# Redesigning a minibinder against a MarR family regulator

Our target was a DNA-binding MarR family transcriptional regulator from Actinomycetes.

Target sequence: MDDDQSTEEHGPSALDSMLCFGLYAAARAMNRRYTTLLAPWGLTYPQYLVLIVLWEQPTVTISEIADKLMLDLGTTSPLVKRLDERGLLSRERSISDERRVVVRATEQGLAMREQLAHIPACIADATNITFPEFTSTLSTLHNVTSHLSTASAAGADVIERQN

Starting binder: MKEVVELFKELLEEIKNVETKEELKKLKKKFAEKMREIVKKDPKALPFQFQLAHLIPGEKNGAKILKEGAEELLEMAEEEYEKEQ

Modelled complex:
């Protein structure tokens, strides 16, 4: 029997019961909102995250950026390169260790912090959750991310550390 | 971080005098602006700007939630300030 459109609301679906789908859907929804908010500055969400790292710590290595964002170097290097091309940061290869690339926020990159200062409030309004819901959700997400990252990394990292 | 600690102490004091939704709205706007100014001078305050964004905006956070959340953020800010000493 075909569903009646006037009574389309249905019982729980399998996807609604899956934590992984909930995270996937929330991340996609969040990314779409950031895309809209960042469009006037021509920034992508990952580029915004790189700037946040630099606003807290104006001089870092590319490896430190990759670690903080939980990205690999192959993903991180192009992000940093594009921000360098826009004058928001500079890159400098270390003379003493050519694999060490130092990234510094420029004055223009630091000034972007004020231009984007409205974004946290816009995101908070769009999510429209209470502060206790926010803190509880963030704590749970940190735990899930930590456990999943440790289990996956433990397979590879434990072997390397034991050596 | 001293300014972040002082911000939350001031917020907690001013919450005591809020009786209307209009006063609450003005309070929320005032402290969002104060945090933006602190972050300009002290980038270590940036994490507290992100957390304050979820405390102050939004009609779902009434006065009780605002007070309890500000107390929680004050404790966190005091811990970070002590690490700097």
């Amino acid at each position: 029997m075909d569903d009646d459109q006037s009574t389309e609301e249905h019982g729980p679906s399998a996807l609604d019961s899956m934590l992984c789908f909930g995270l996937y859907a929330a991340a996609r929804a969040m990314n779409r909102r950031y895309t809209t908010l960042l469009a006037p500055w021509g920034l992508t969400y990952p580029q915004y995250l790189v700037l946040i790292v630099l606003w807290e710590q104006p001089t870092v290595t590319i490896s430190e950026i990759a670690d903080k964002l939980m990205l690999d170097l192959g993903t991180t290097s192009p992000l940093v390169k594009r921000l360098d091309e826009r004058g928001l940061l500079s890159r400098e290869r270390s003379i003493s260790d050519e694999r060490r690339v130092v990234v510094r926020a420029t004055e223009q990159g630091l000034a972007m912090r004020e231009q984007l200062a409205h974004i946290p409030a816009c995101i908070a309004d769009a999510t429209n959750i209470t502060f206790p819901e926010f803190t509880s959700t963030l704590s749970t997400l940190h735990n899930v991310t930590s456990h999943l990252s440790t289990a996956s990394a433990a397979g590879a990292d434990v072997i390397e550390r034991q050596n | 971080m001293k300014e972040v600690v002082e911000l939350f102490k001031e917020l907690l004091e001013e919450i005591k005098n809020v009786e209307t939704k209009e006063e609450l709205k003005k309070l929320k706007k005032k402290f969002a602006e104060k945090m933006r100014e602190i972050v300009k001078k002290d980038p270590k305050a940036l994490p507290f700007q992100f957390q304050l964004a979820h405390l102050i905006p939004g009609e779902k956070n009434g006065a009780k939630i605002l007070k309890e959340g500000a107390e929680e953020l004050l404790e966190m800010a005091e811990e970070e300030y002590e690490k700097e000493q």

All structures and outcomes here came from computational prediction rather than measurement, so real binding may differ.

## Trial 1: L46→K + P57→I

We began with L46→K + P57→I, and predicted affinity was far lower. L46, in the binder's third helix, had rested against target W55 and E56, while loop residue P57 had grazed target A121 and D125. The variant could not be placed reliably. Losing leucine beside tryptophan may have hurt, but either mutation could have been responsible.

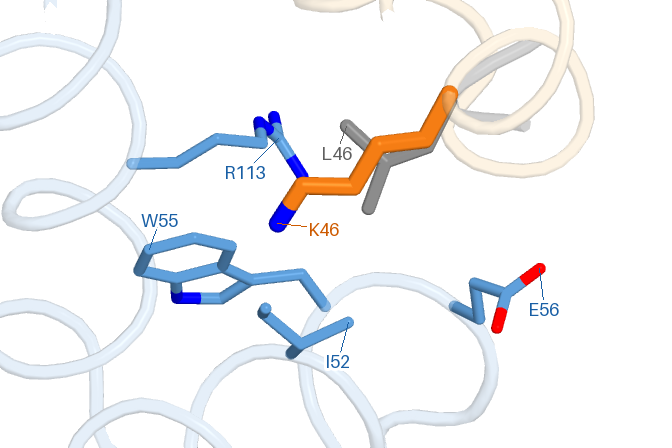
L46→K overlaid on the earlier pose near target I52, W55, E56 and R113, with the old side chain gray, the new one orange and target residues blue. These views use one predicted model apiece and draw its polar contacts as dashes; some don't hold up in repeat predictions, and the text doesn't count them.

## Trial 2: Q49→M + E72→Q

Q49→M + E72→Q was superior by the score and became the best design so far. Binder position 49 traded a glancing contact with target A117 for one with P120, and position 72 still only brushed target F131 and T135. Binder N61 even stopped packing against F131, so the contacts left this gain unexplained.

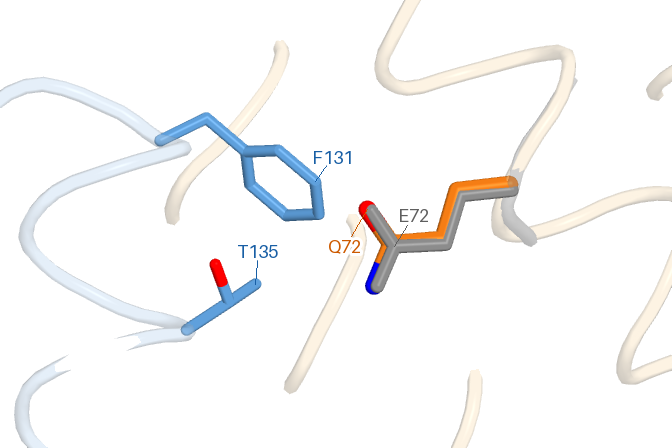
E72→Q beside target F131 and T135.

## Trial 3: F50→I + L55→F

With F50→I + L55→F, predicted affinity fell sharply. In the binder's third helix, F50 had lain against target I52 and P120, and L55 against target F131. No dependable complex emerged afterward. Removing one ring could have left a gap, or adding the other could have caused crowding.

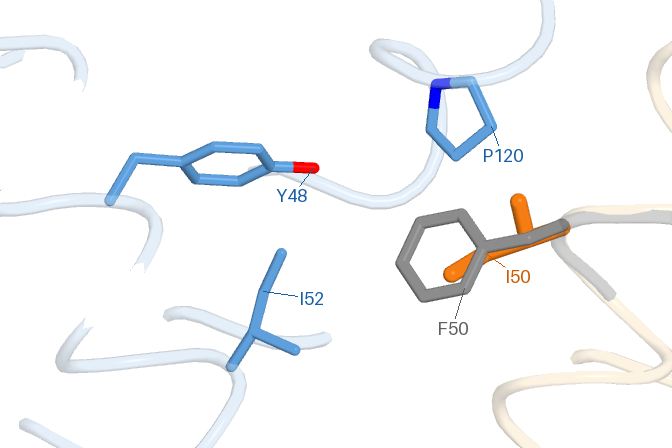
F50→I with target Y48, I52 and P120.

## Trial 4: L46→I + A53→G

Next came L46→I + A53→G, which was inferior by the score. Binder I46 kept target W55 and E56 and added R113. Binder position 53, however, lost its methyl group and most of its contact with target P120. Glycine also tends to loosen helices, making it the likelier culprit, though it was never tested alone.

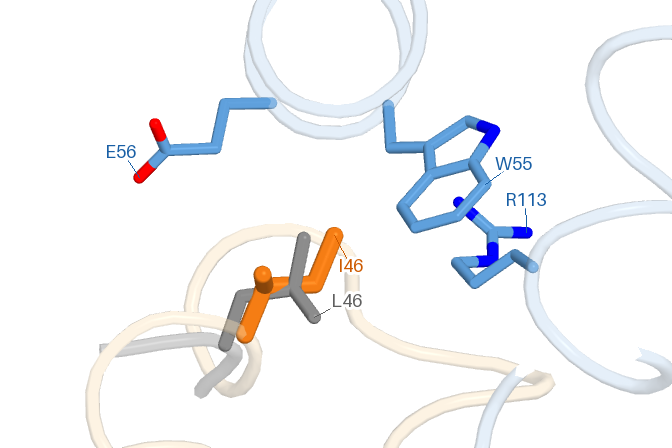
L46→I beside target W55, E56 and R113.

## Trial 5: N61→M

N61→M lowered predicted affinity. This asparagine in the binder's loop had hydrogen-bonded to the backbone of target F131, whereas methionine found no lasting partner. Next door, binder K60 lost its bond to the backbone of target N128 and its contact with T130. The asparagine probably helped hold the loop in place.

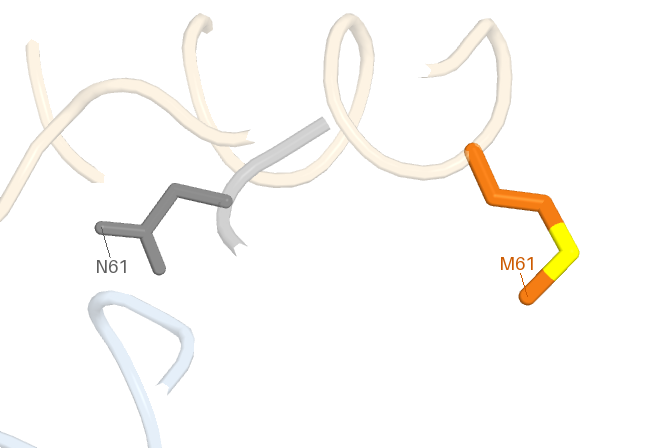
N61→M, with the old binder overlaid on the new pose and no target residue near enough to draw.

## Trial 6: L46→R + G69→Q

By the score, L46→R + G69→Q was far inferior. Binder L46 had met target W55 and E56, and G69, in the fourth helix, had just reached target F131. With no trustworthy pose for the variant, we could only suspect an unwelcome charge at 46 or too little room at 69.

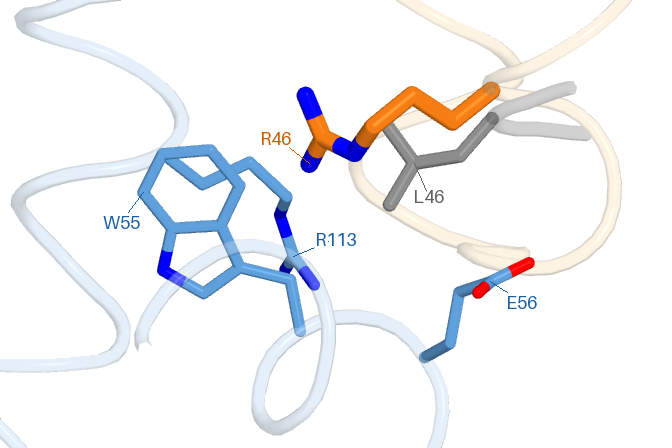
L46→R overlaid on the earlier pose, with target W55, E56 and R113.

## Trial 7: L73→K

The single mutation L73→K gave far lower predicted affinity. Leucine had packed against target F131 from the binder's fourth helix, and with lysine there the binding arrangement became uncertain. A charged tip presumably made a poor neighbor for that nonpolar ring.

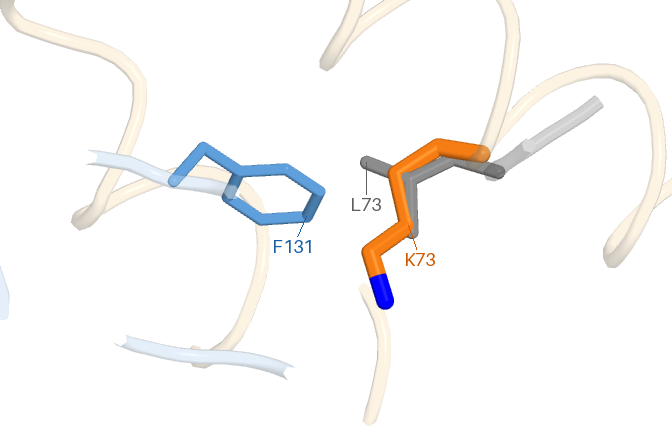
L73→K beside target F131.

## Trial 8: F50→Y + Q51→V

F50→Y + Q51→V left predicted affinity about the same and was not kept. Binder Y50 retained target I52 and P120, as one might expect of a similar ring. Binder position 51 switched from target F134 to F131, apparently an even trade, although the two mutations could have offset each other.

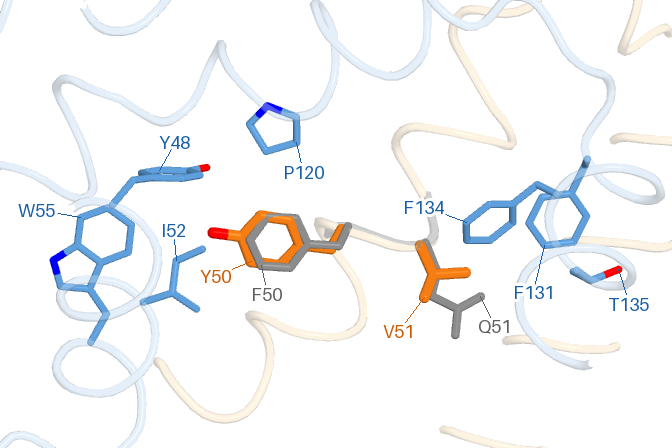
F50→Y + Q51→V among target residues including I52, P120, F131 and F134.

## Trial 9: F50→H

What about F50→H? It was far inferior by the score. Histidine kept target P120 but lost I52, and binder L46 came away from target W55. Being aromatic was apparently not enough: this patch seemed to need the larger, greasier ring of phenylalanine or tyrosine.

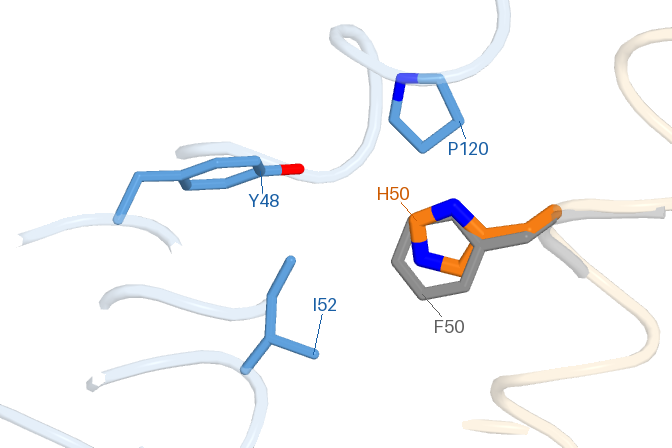
F50→H with target Y48, I52 and P120.

## Trial 10: K60→N

After K60→N, predicted affinity was essentially unchanged, so lysine stayed. From the binder's loop, it had bonded to the backbone of target N128 and leaned on N128 and T130. Asparagine gave up the packing but still hydrogen-bonded to N128, suggesting that the polar link mattered more than length or charge.

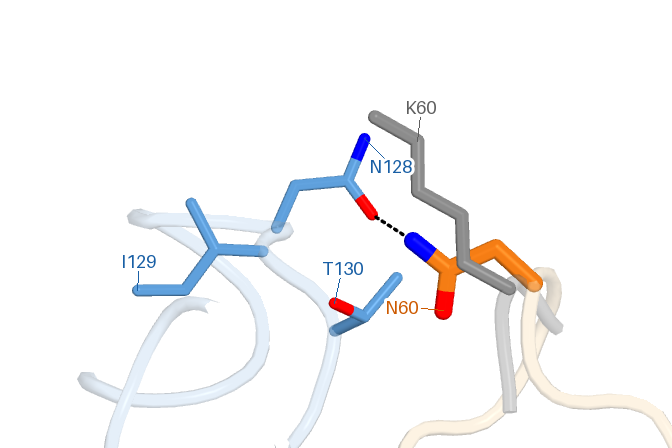
K60→N beside target N128, I129 and T130.

## Trial 11: H54→F

H54→F raised predicted affinity and joined the best design so far. Histidine, in the binder's third helix, had touched target A124 and F134. Phenylalanine kept both and also reached I129. All three are nonpolar, so a ring without polar nitrogens plausibly suited them better.

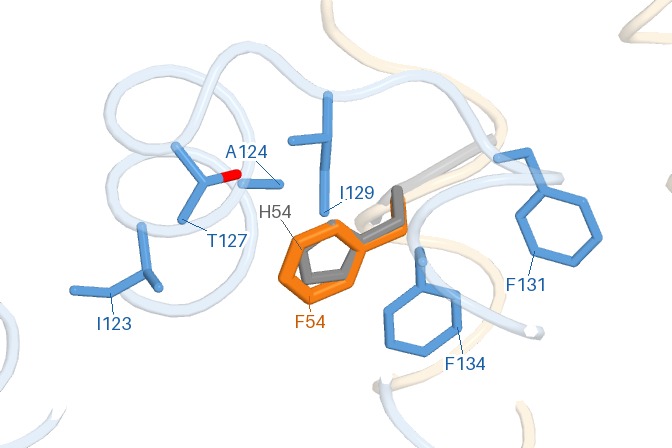
H54→F among target residues including A124, I129 and F134.

## Trial 12: L73→Y

L73→Y proved inferior by the score. Tyrosine still met target F131, and binder K40 gained a backbone hydrogen bond to target R113. But binder P43 lost target E56, and binder I65 lost target T130. Perhaps the bulkier ring shifted how the binder sat. Like the lysine trial, this pointed to a compact, nonpolar residue here.

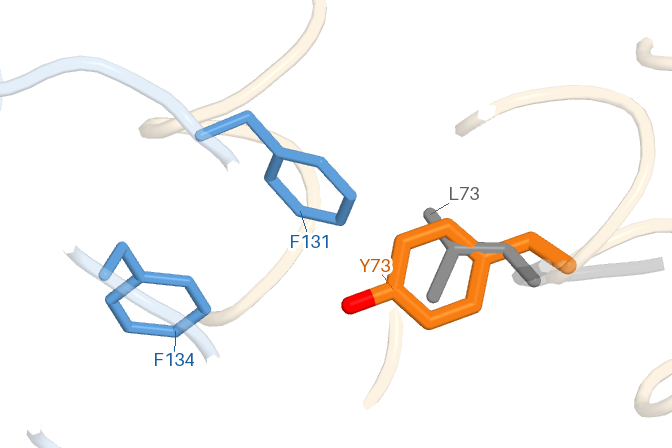
L73→Y beside target F131 and F134.

## Trial 13: L46→K + K60→Y

Predicted affinity was much lower with L46→K + K60→Y. Binder L46 had contacted target W55 and E56, and binder K60 had engaged target N128 and T130. The variant settled into no convincing pose. All three trials with a positive charge at 46 ended this way, a suggestive pattern, although each carried a second mutation.

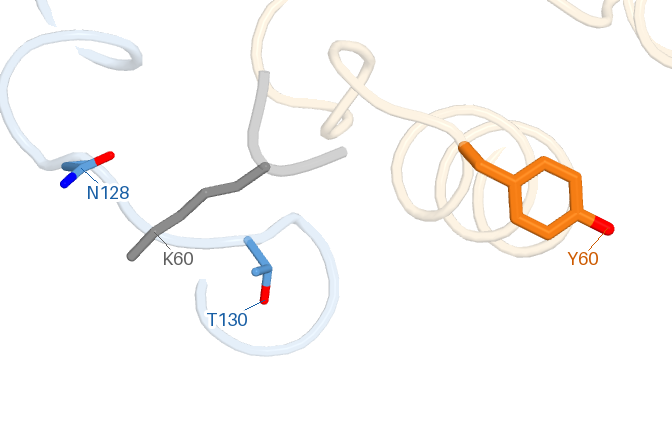
K60→Y overlaid on the earlier pose, with target N128 and T130.

## Trial 14: F54→E + Q72→Y

F54→E + Q72→Y came out far inferior by the score. Binder E54 kept target A124 and F134 but exchanged I129 for F131. Binder Y72 made fuller contact with target F131 and T135, while binder I65 lost target T130. The cost of placing a carboxylate among nonpolar groups probably outweighed any added packing.

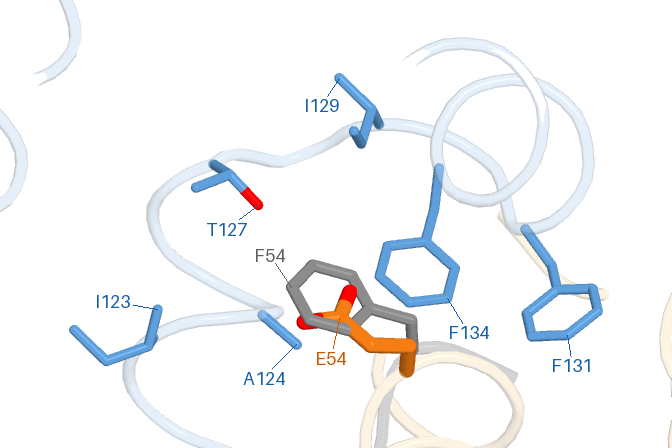
F54→E among target residues including A124, I129, F131 and F134.

## Trial 15: I56→V + P57→G

For I56→V + P57→G, predicted affinity was far higher, and both mutations were kept. Binder position 56 had no persistent target contact before or after. Binder P57 had pressed against target A121, whereas glycine only skimmed A124 and D125.

The new contacts appeared elsewhere. Binder V39 and K40 formed backbone hydrogen bonds to target R113, and binder L46 packed against it, although binder P43 lost target E56. Replacing rigid proline with flexible glycine may have let the binder settle differently, but valine's share could not be separated.

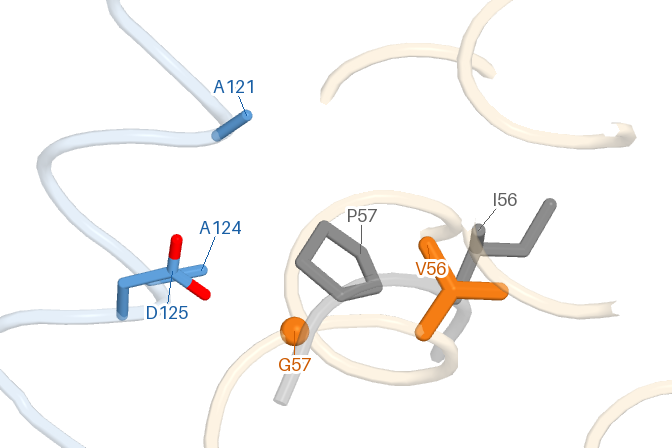
I56→V + P57→G with target A121, A124 and D125.

## Trial 16: R36→K + F50→E

R36→K + F50→E was inferior by the score to the best design so far. In the binder's second helix, lysine preserved arginine's contact with target A117. Binder E50 kept target P120 but lost I52, just as histidine had, and binder F54 lost target I129. That made the polar residue at 50 the more plausible cause.

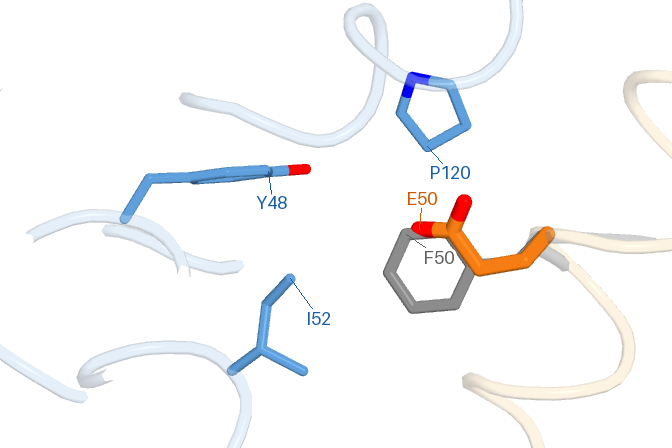
F50→E with target Y48, I52 and P120.

## The final design: Q49→M + H54→F + I56→V + P57→G + E72→Q

The overall best design came from trial 15. It carried these five mutations, had a confidently modelled interface, and was far superior to the start by the score.

Final binder: MKEVVELFKELLEEIKNVETKEELKKLKKKFAEKMREIVKKDPKALPFMFQLAFLVGGEKNGAKILKEGAEQLLEMAEEEYEKEQ

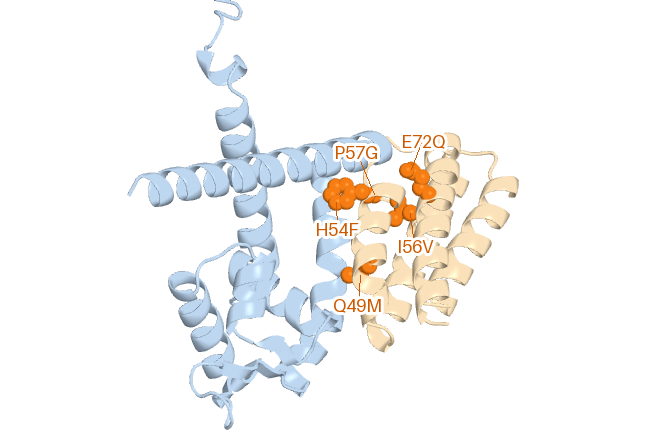
The whole final complex, with the target pale blue, the binder pale orange and side chains that differ from the start as orange spheres.

So what did this target want? The predictions favored nonpolar side chains along the binder's third helix: leucine at 46 against target W55, phenylalanine or perhaps tyrosine at 50 against target I52 and P120, and phenylalanine at 54 against target A124, I129 and F134. Binder A53 added packing on target P120, while binder L55 and L73 covered target F131.

Around that core, they favored hydrogen bonds: binder N61 to the backbone of target F131, lysine or asparagine at binder position 60 to target N128, and backbone links from binder V39 and K40 to target R113. Valine at 56 and glycine at 57 were favored as a pair, despite little direct contact.

The clearest things to avoid in the binder, by these predictions, were histidine at 50, methionine at 61, and lysine or tyrosine at 73. Paired mutations also argued, less directly, against positive charge at 46, isoleucine at 50, glutamate at 50 or 54, and glycine at 53.